# Editing a nanobody against an excisionase-family DNA-binding domain

The starting design is a nanobody modelled against a helical surface of an excisionase-family DNA-binding domain from Bifidobacterium pseudolongum.

Target: MSDEIYEEQPACHHADTTERDERDVWDMLQYKLLTAADPDGMYMTPEEVAVYTGMSVQALAMARHRGAGPKCLRVTLRDVRYRKRDVDAWMDAGSGE

Starting design: EVQLVESGGGLVQPGGSLTLSCAASGFPFIRNLMAWYRQAPGKKRELVAGITSSGRAYYMDSVKGRFTISRDNAKNSVYLQMNSLRAEDTAVYYCATLVPSRNRRILHRRFYVLWGQGTLVTVSS

Numbering runs sequentially along each chain. The nanobody's CDR1 loop hydrogen-bonds to target Trp26 and Gln30, and CDR2 to target Arg23 and Asp27. CDR3 covers hydrophobic target residues, including Trp26, Leu34, Tyr52 and Met91, and forms a salt bridge with Asp92. However plausible, all structures and binding effects here are computed, not measured.

## Variant 1: positions 33 and 98

With phenylalanine in place of nanobody Leu33 and valine in place of Leu98, predicted binding is essentially unchanged. In CDR1, Phe33 keeps leucine's contacts with target Gln30, Tyr31 and Leu34. In CDR3, the shorter Val98 loses target Gln30. The pose shifts, and the starting sequence remains the working design.

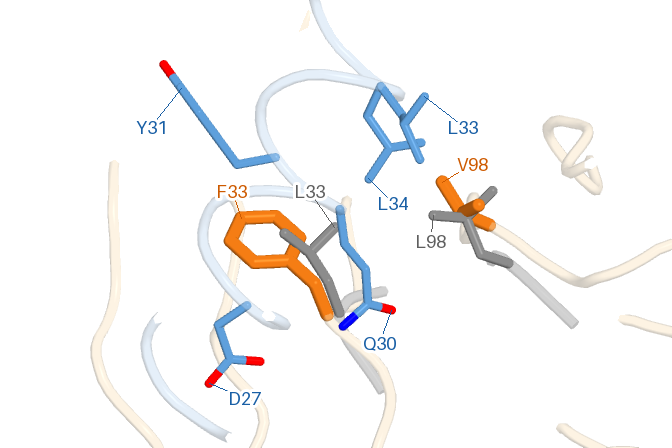
Phe33 and Val98 near target Gln30, Tyr31 and Leu34, with old side chains gray, new ones orange and target residues blue. Only one of the repeated predictions is pictured each time, with dashes for its possible hydrogen bonds; the text follows the consensus of the predictions, so the two can differ.

## Variant 2: positions 58 and 107

Lysine in place of Tyr58 and tryptophan in place of Leu107 make predicted affinity fall. No reliable pose emerges. Tyr58 in CDR2 lies against target Tyr31, which may suit a charged lysine poorly, though added bulk in CDR3 could also matter.

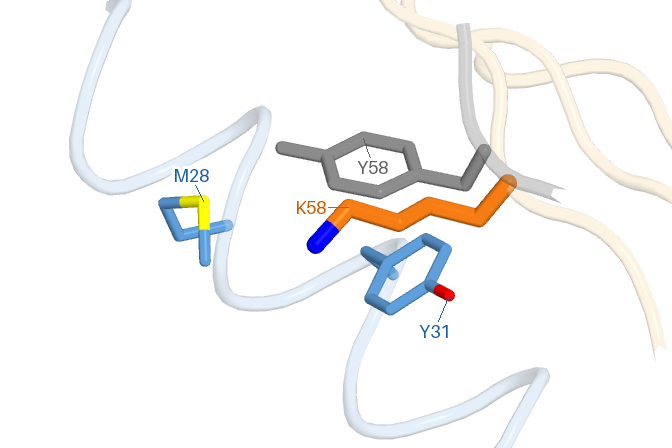
Lysine in place of Tyr58, with target Met28 and Tyr31.

## Variant 3: positions 33 and 53

With tyrosine in place of nanobody Leu33 and leucine in place of Ser53, computed binding goes down. The pose becomes uncertain. Ser53 in CDR2 hydrogen-bonds to target Arg23 and Asp27, so losing its hydroxyl is a plausible cause.

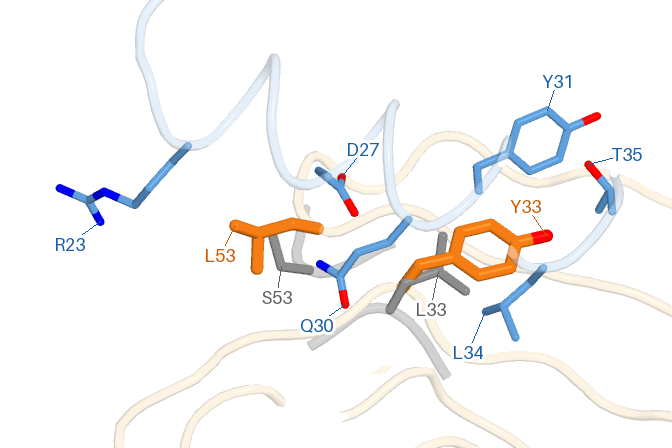
Tyr33 and Leu53, with target Arg23, Asp27, Gln30 and Tyr31.

## Variant 4: positions 52 and 107

Valine in place of Thr52 and glycine in place of Leu107 leave predicted affinity about level. Valine, shaped like threonine, preserves CDR2's packing against target Asp27. Position 107 only grazes the target either way. Neither edit is kept.

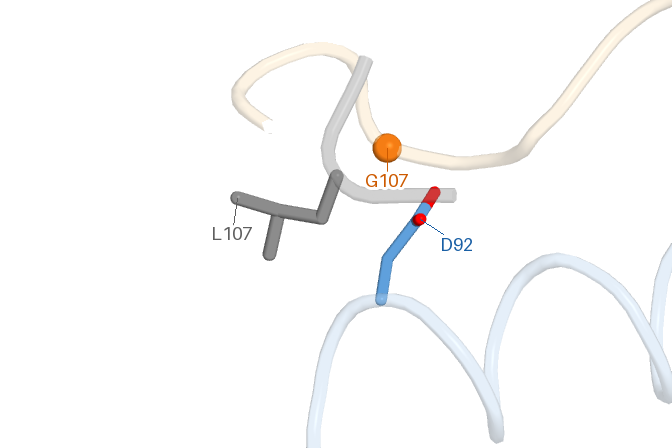
Gly107 and target Asp92, with the old binder overlaid on the new pose.

## Variant 5: positions 107 and 108

For isoleucine in place of Leu107 and leucine in place of His108, the predicted effect is neutral. Ile107 has no stable contact, while Leu108 rests on target Met91 as histidine does. Nanobody Arg110 also reaches Met91, without evident benefit. The working design stands.

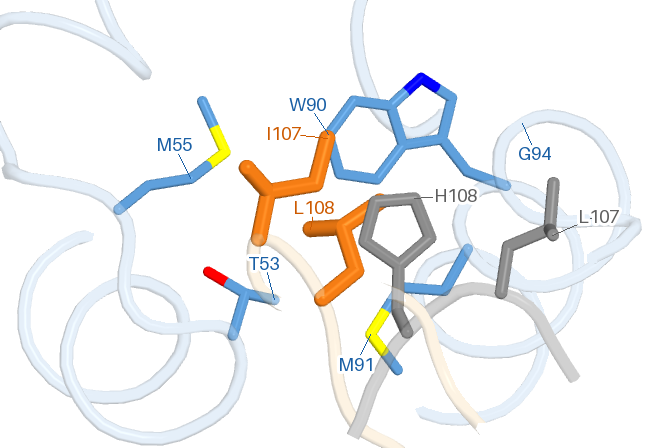
Ile107 and Leu108, with target Trp90 and Met91.

## Variant 6: positions 31 and 58

With phenylalanine in place of Arg31 and isoleucine in place of Tyr58, predicted affinity rises. In CDR1, Phe31 keeps the backbone hydrogen bond to target Trp26 and adds one to Gln30, perhaps by reseating the loop. Ile58 maintains packing against target Tyr31, although nanobody Leu33 loses target Leu34. Both edits join the working design.

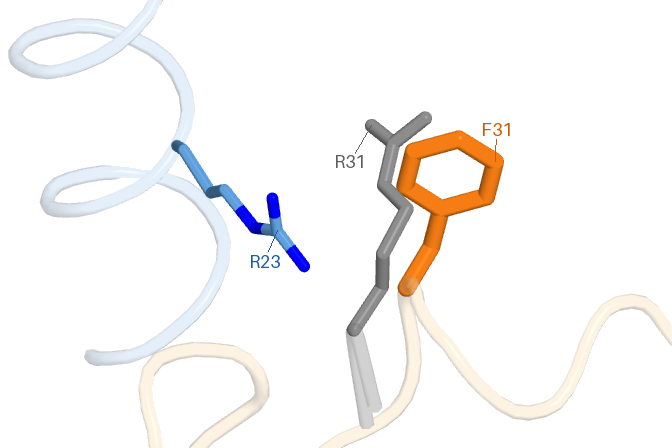
Phenylalanine in place of Arg31, with target Arg23.

## Variant 7: positions 33 and 111

Phenylalanine in place of nanobody Leu33 now comes with tyrosine in place of Phe111, and computed binding goes up. The larger Phe33 regains target Leu34, while Tyr111 in CDR3 stays against target Trp26 and Tyr52. Restored packing may explain the contrast with variant 1, where that contact is already present, but neither edit is tested alone. Both carry forward.

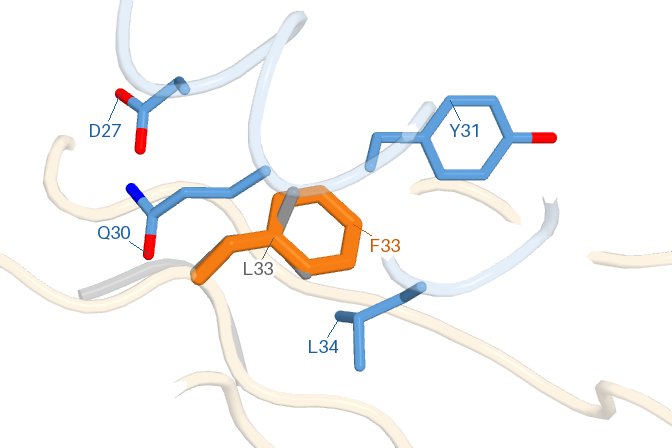
Phenylalanine in place of nanobody Leu33, with target Gln30, Tyr31 and Leu34.

## Variant 8: positions 53 and 103

Given lysine in place of both Ser53 and Asn103, predicted binding is greatly reduced. No dependable pose remains. Asn103 in CDR3 has no consistent target partner, so suspicion falls on replacing the compact serine beside target Arg23 and Asp27 with a long, charged chain.

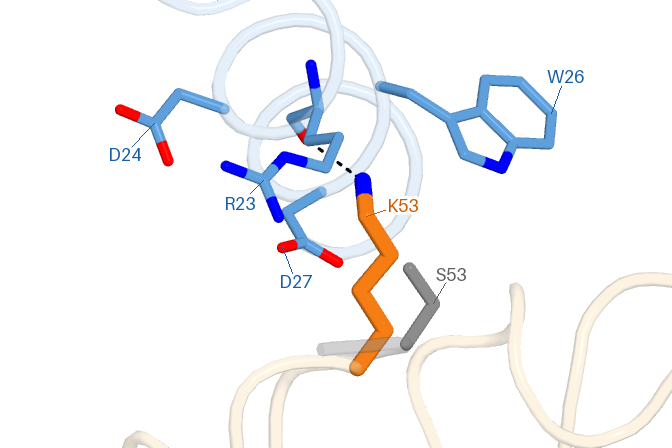
Lysine in place of Ser53, with target Arg23 and Asp27.

## Variant 9: positions 32 and 106

Isoleucine in place of Asn32 and glutamine in place of Ile106 have a strongly negative predicted effect. The complex cannot be placed reliably. Contacts do not explain this: Asn32 in CDR1 only brushes target Gln30, and Ile106 in CDR3 has no lasting contact.

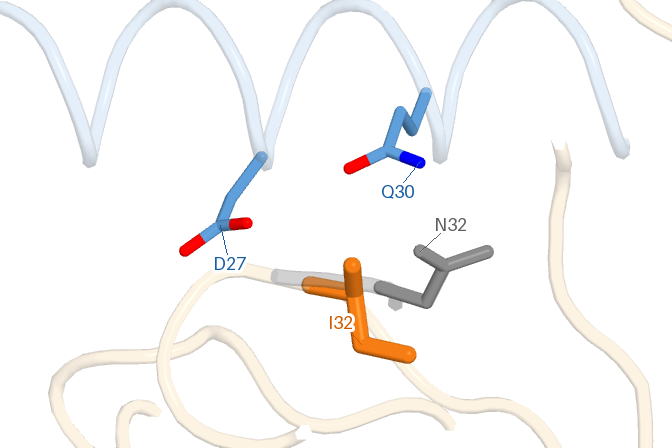
Isoleucine in place of Asn32, with target Asp27 and Gln30.

## Variant 10: positions 54 and 97

With histidine in place of Ser54 and tryptophan in place of Thr97, predicted affinity falls sharply. Ser54 in CDR2 skims target Arg23 and Asp27, and Thr97 in CDR3 skims Leu34. The larger rings may not fit, though there is no trustworthy pose to check.

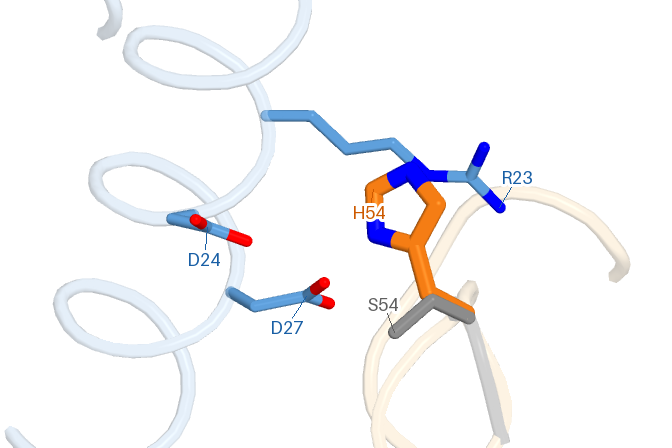
His54 with target Arg23, Asp24 and Asp27, the variant overlaid on the earlier pose.

## Variant 11: positions 53 and 98

Asparagine in place of Ser53 and tyrosine in place of Leu98 send computed binding far down. The pose is unresolved. Asparagine, though polar, may miss serine's hydrogen-bond geometry, and tyrosine may crowd target Gln30, Leu33 and Leu34, where leucine fits.

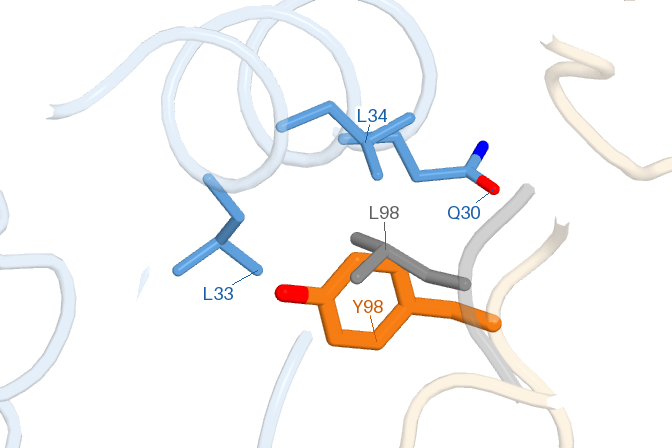
Tyrosine in place of Leu98, with target Gln30, Leu33 and Leu34.

## Variant 12: positions 54 and 57

With threonine in place of Ser54 and proline in place of Ala57, predicted binding is improved. Threonine, one methyl group larger, turns a glancing contact with target Arg23 into packing. Pro57, like alanine, has no regular target contact but might stiffen CDR2. Both edits are kept.

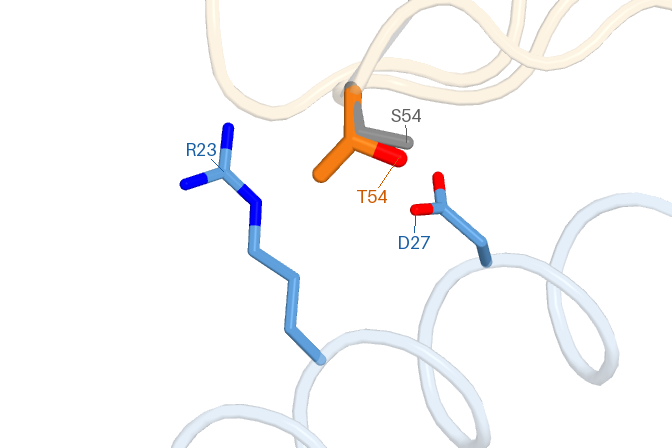
Threonine in place of Ser54, with target Arg23 and Asp27.

## Variant 13: positions 106 and 109

Glycine in place of Ile106 and proline in place of Arg109 have a positive predicted effect. Previously without stable contacts, these positions now lightly touch target Ser95 and Tyr52, respectively. Such faint contacts explain little; a change in CDR3's preferred shape may matter more. The working design takes both.

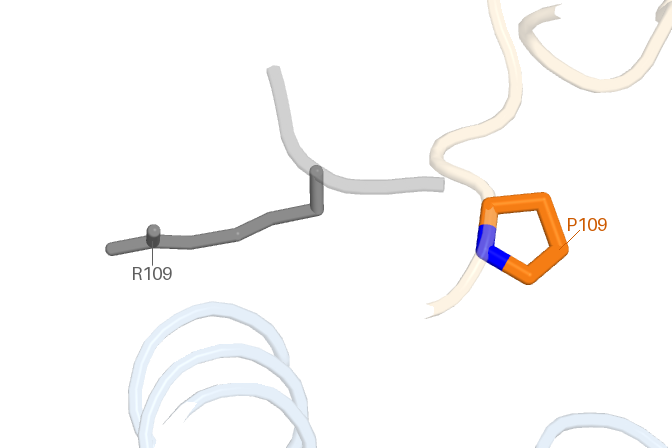
Proline in place of Arg109, with the old binder overlaid on the new pose.

## Variant 14: positions 32 and 96

With tyrosine in place of Asn32 and phenylalanine in place of Ala96, computed binding goes down steeply. No clear pose survives. Asn32 only grazes target Asp27 and Gln30, as Ala96 in CDR3 does Leu34, so the rings may crowd the interface or distort the loops.

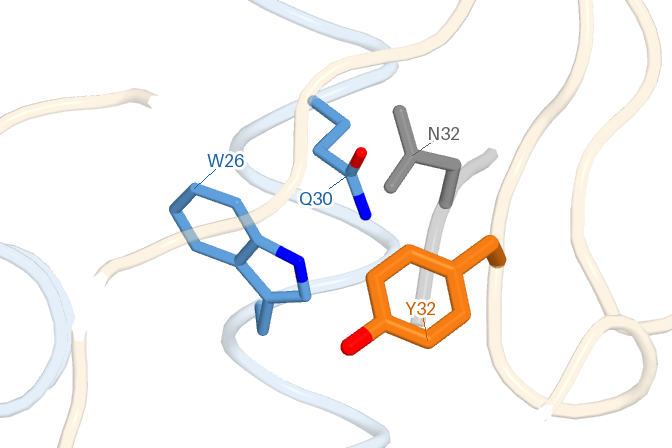
Tyrosine in place of Asn32, with target Trp26 and Gln30.

## Variant 15: positions 58 and 108

Leucine in place of Ile58 and asparagine in place of His108 reduce predicted binding. Leu58 still meets target Tyr31. Asn108 keeps target Met91, adding a hydrogen bond to its backbone and packing against Ser95. However, framework Leu47 loses its contact with target Tyr31, which may outweigh these gains.

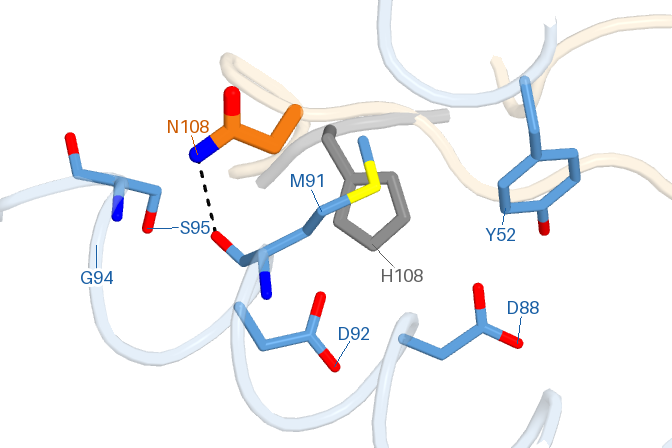
Asparagine in place of His108, with target Met91, Asp92 and Ser95.

## Variant 16: positions 54 and 111

For serine in place of Thr54 and lysine in place of Tyr111, the predicted effect is strongly negative. Ser54 gives up packing against target Arg23, and Lys111 loses Trp26 and Tyr52. The pose shifts, and nanobody Leu47 leaves target Tyr31. Since earlier working designs tolerate Ser54, the missing aromatic ring is the likelier cause.

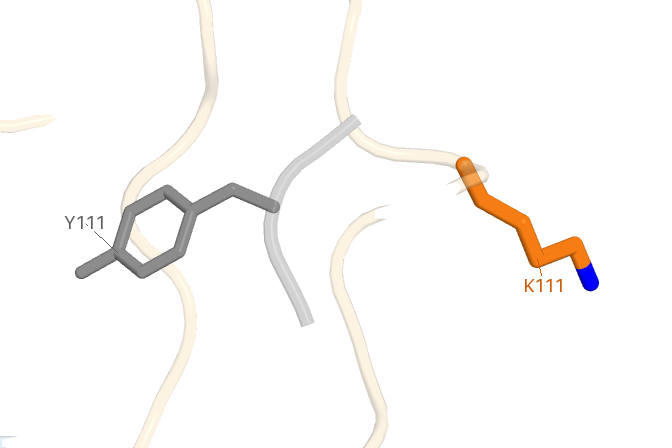
Lysine in place of Tyr111, with the old binder overlaid on the new pose.

## Variant 17: positions 32 and 53

With proline in place of Asn32 and valine in place of Ser53, predicted affinity falls a long way. No convincing pose is found. Proline may strain CDR1, while valine's side chain cannot hydrogen-bond to target Arg23 or Asp27.

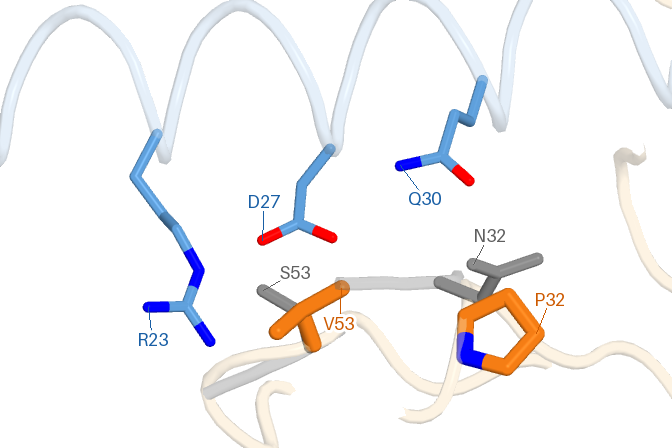
Pro32 and Val53 with target Arg23, Asp27 and Gln30, the variant overlaid on the earlier pose.

## What this target wants

The best design is variant 13, which also carries the edits of variants 6, 7 and 12. Its predicted binding is greatly improved over the start.

Final design: EVQLVESGGGLVQPGGSLTLSCAASGFPFIFNFMAWYRQAPGKKRELVAGITSTGRPIYMDSVKGRFTISRDNAKNSVYLQMNSLRAEDTAVYYCATLVPSRNRRGLHPRYYVLWGQGTLVTVSS

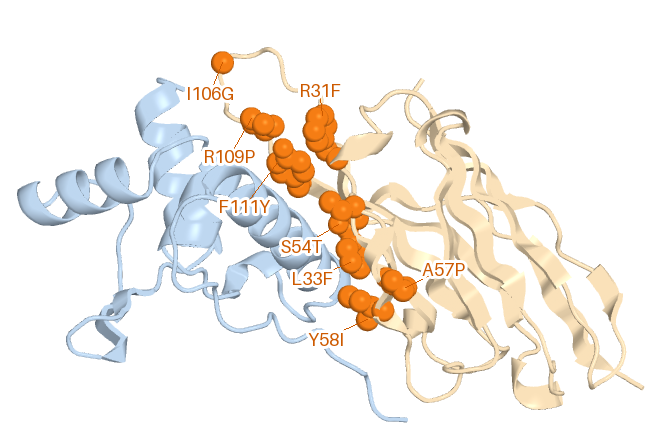
The final complex, with the target pale blue, the binder pale orange and changed side chains as orange spheres.

The predictions favor hydrophobic cover for target Tyr31 and Leu34, supplied by nanobody Phe33, Leu47, Ile58, Leu98 and Val113, and an aromatic ring at position 111 against target Trp26 and Tyr52. Beside target Arg23 and Asp27, they favor small hydroxyl-bearing residues, Ser53 and Thr54. CDR1's backbone adds hydrogen bonds, including those from Phe31, and framework Tyr37 bonds to the backbone of target Leu34. Nanobody His108 covers target Met91, while the positive Arg110 pairs with target Asp88 and Asp92.

Because every edit comes paired, lessons about single positions remain inferences. Still, the predictions argue against replacing nanobody Ser53 or Asn32, putting large rings at positions 96 to 98, or placing lysine at 58 or 111, where the binder meets the target's aromatic rings.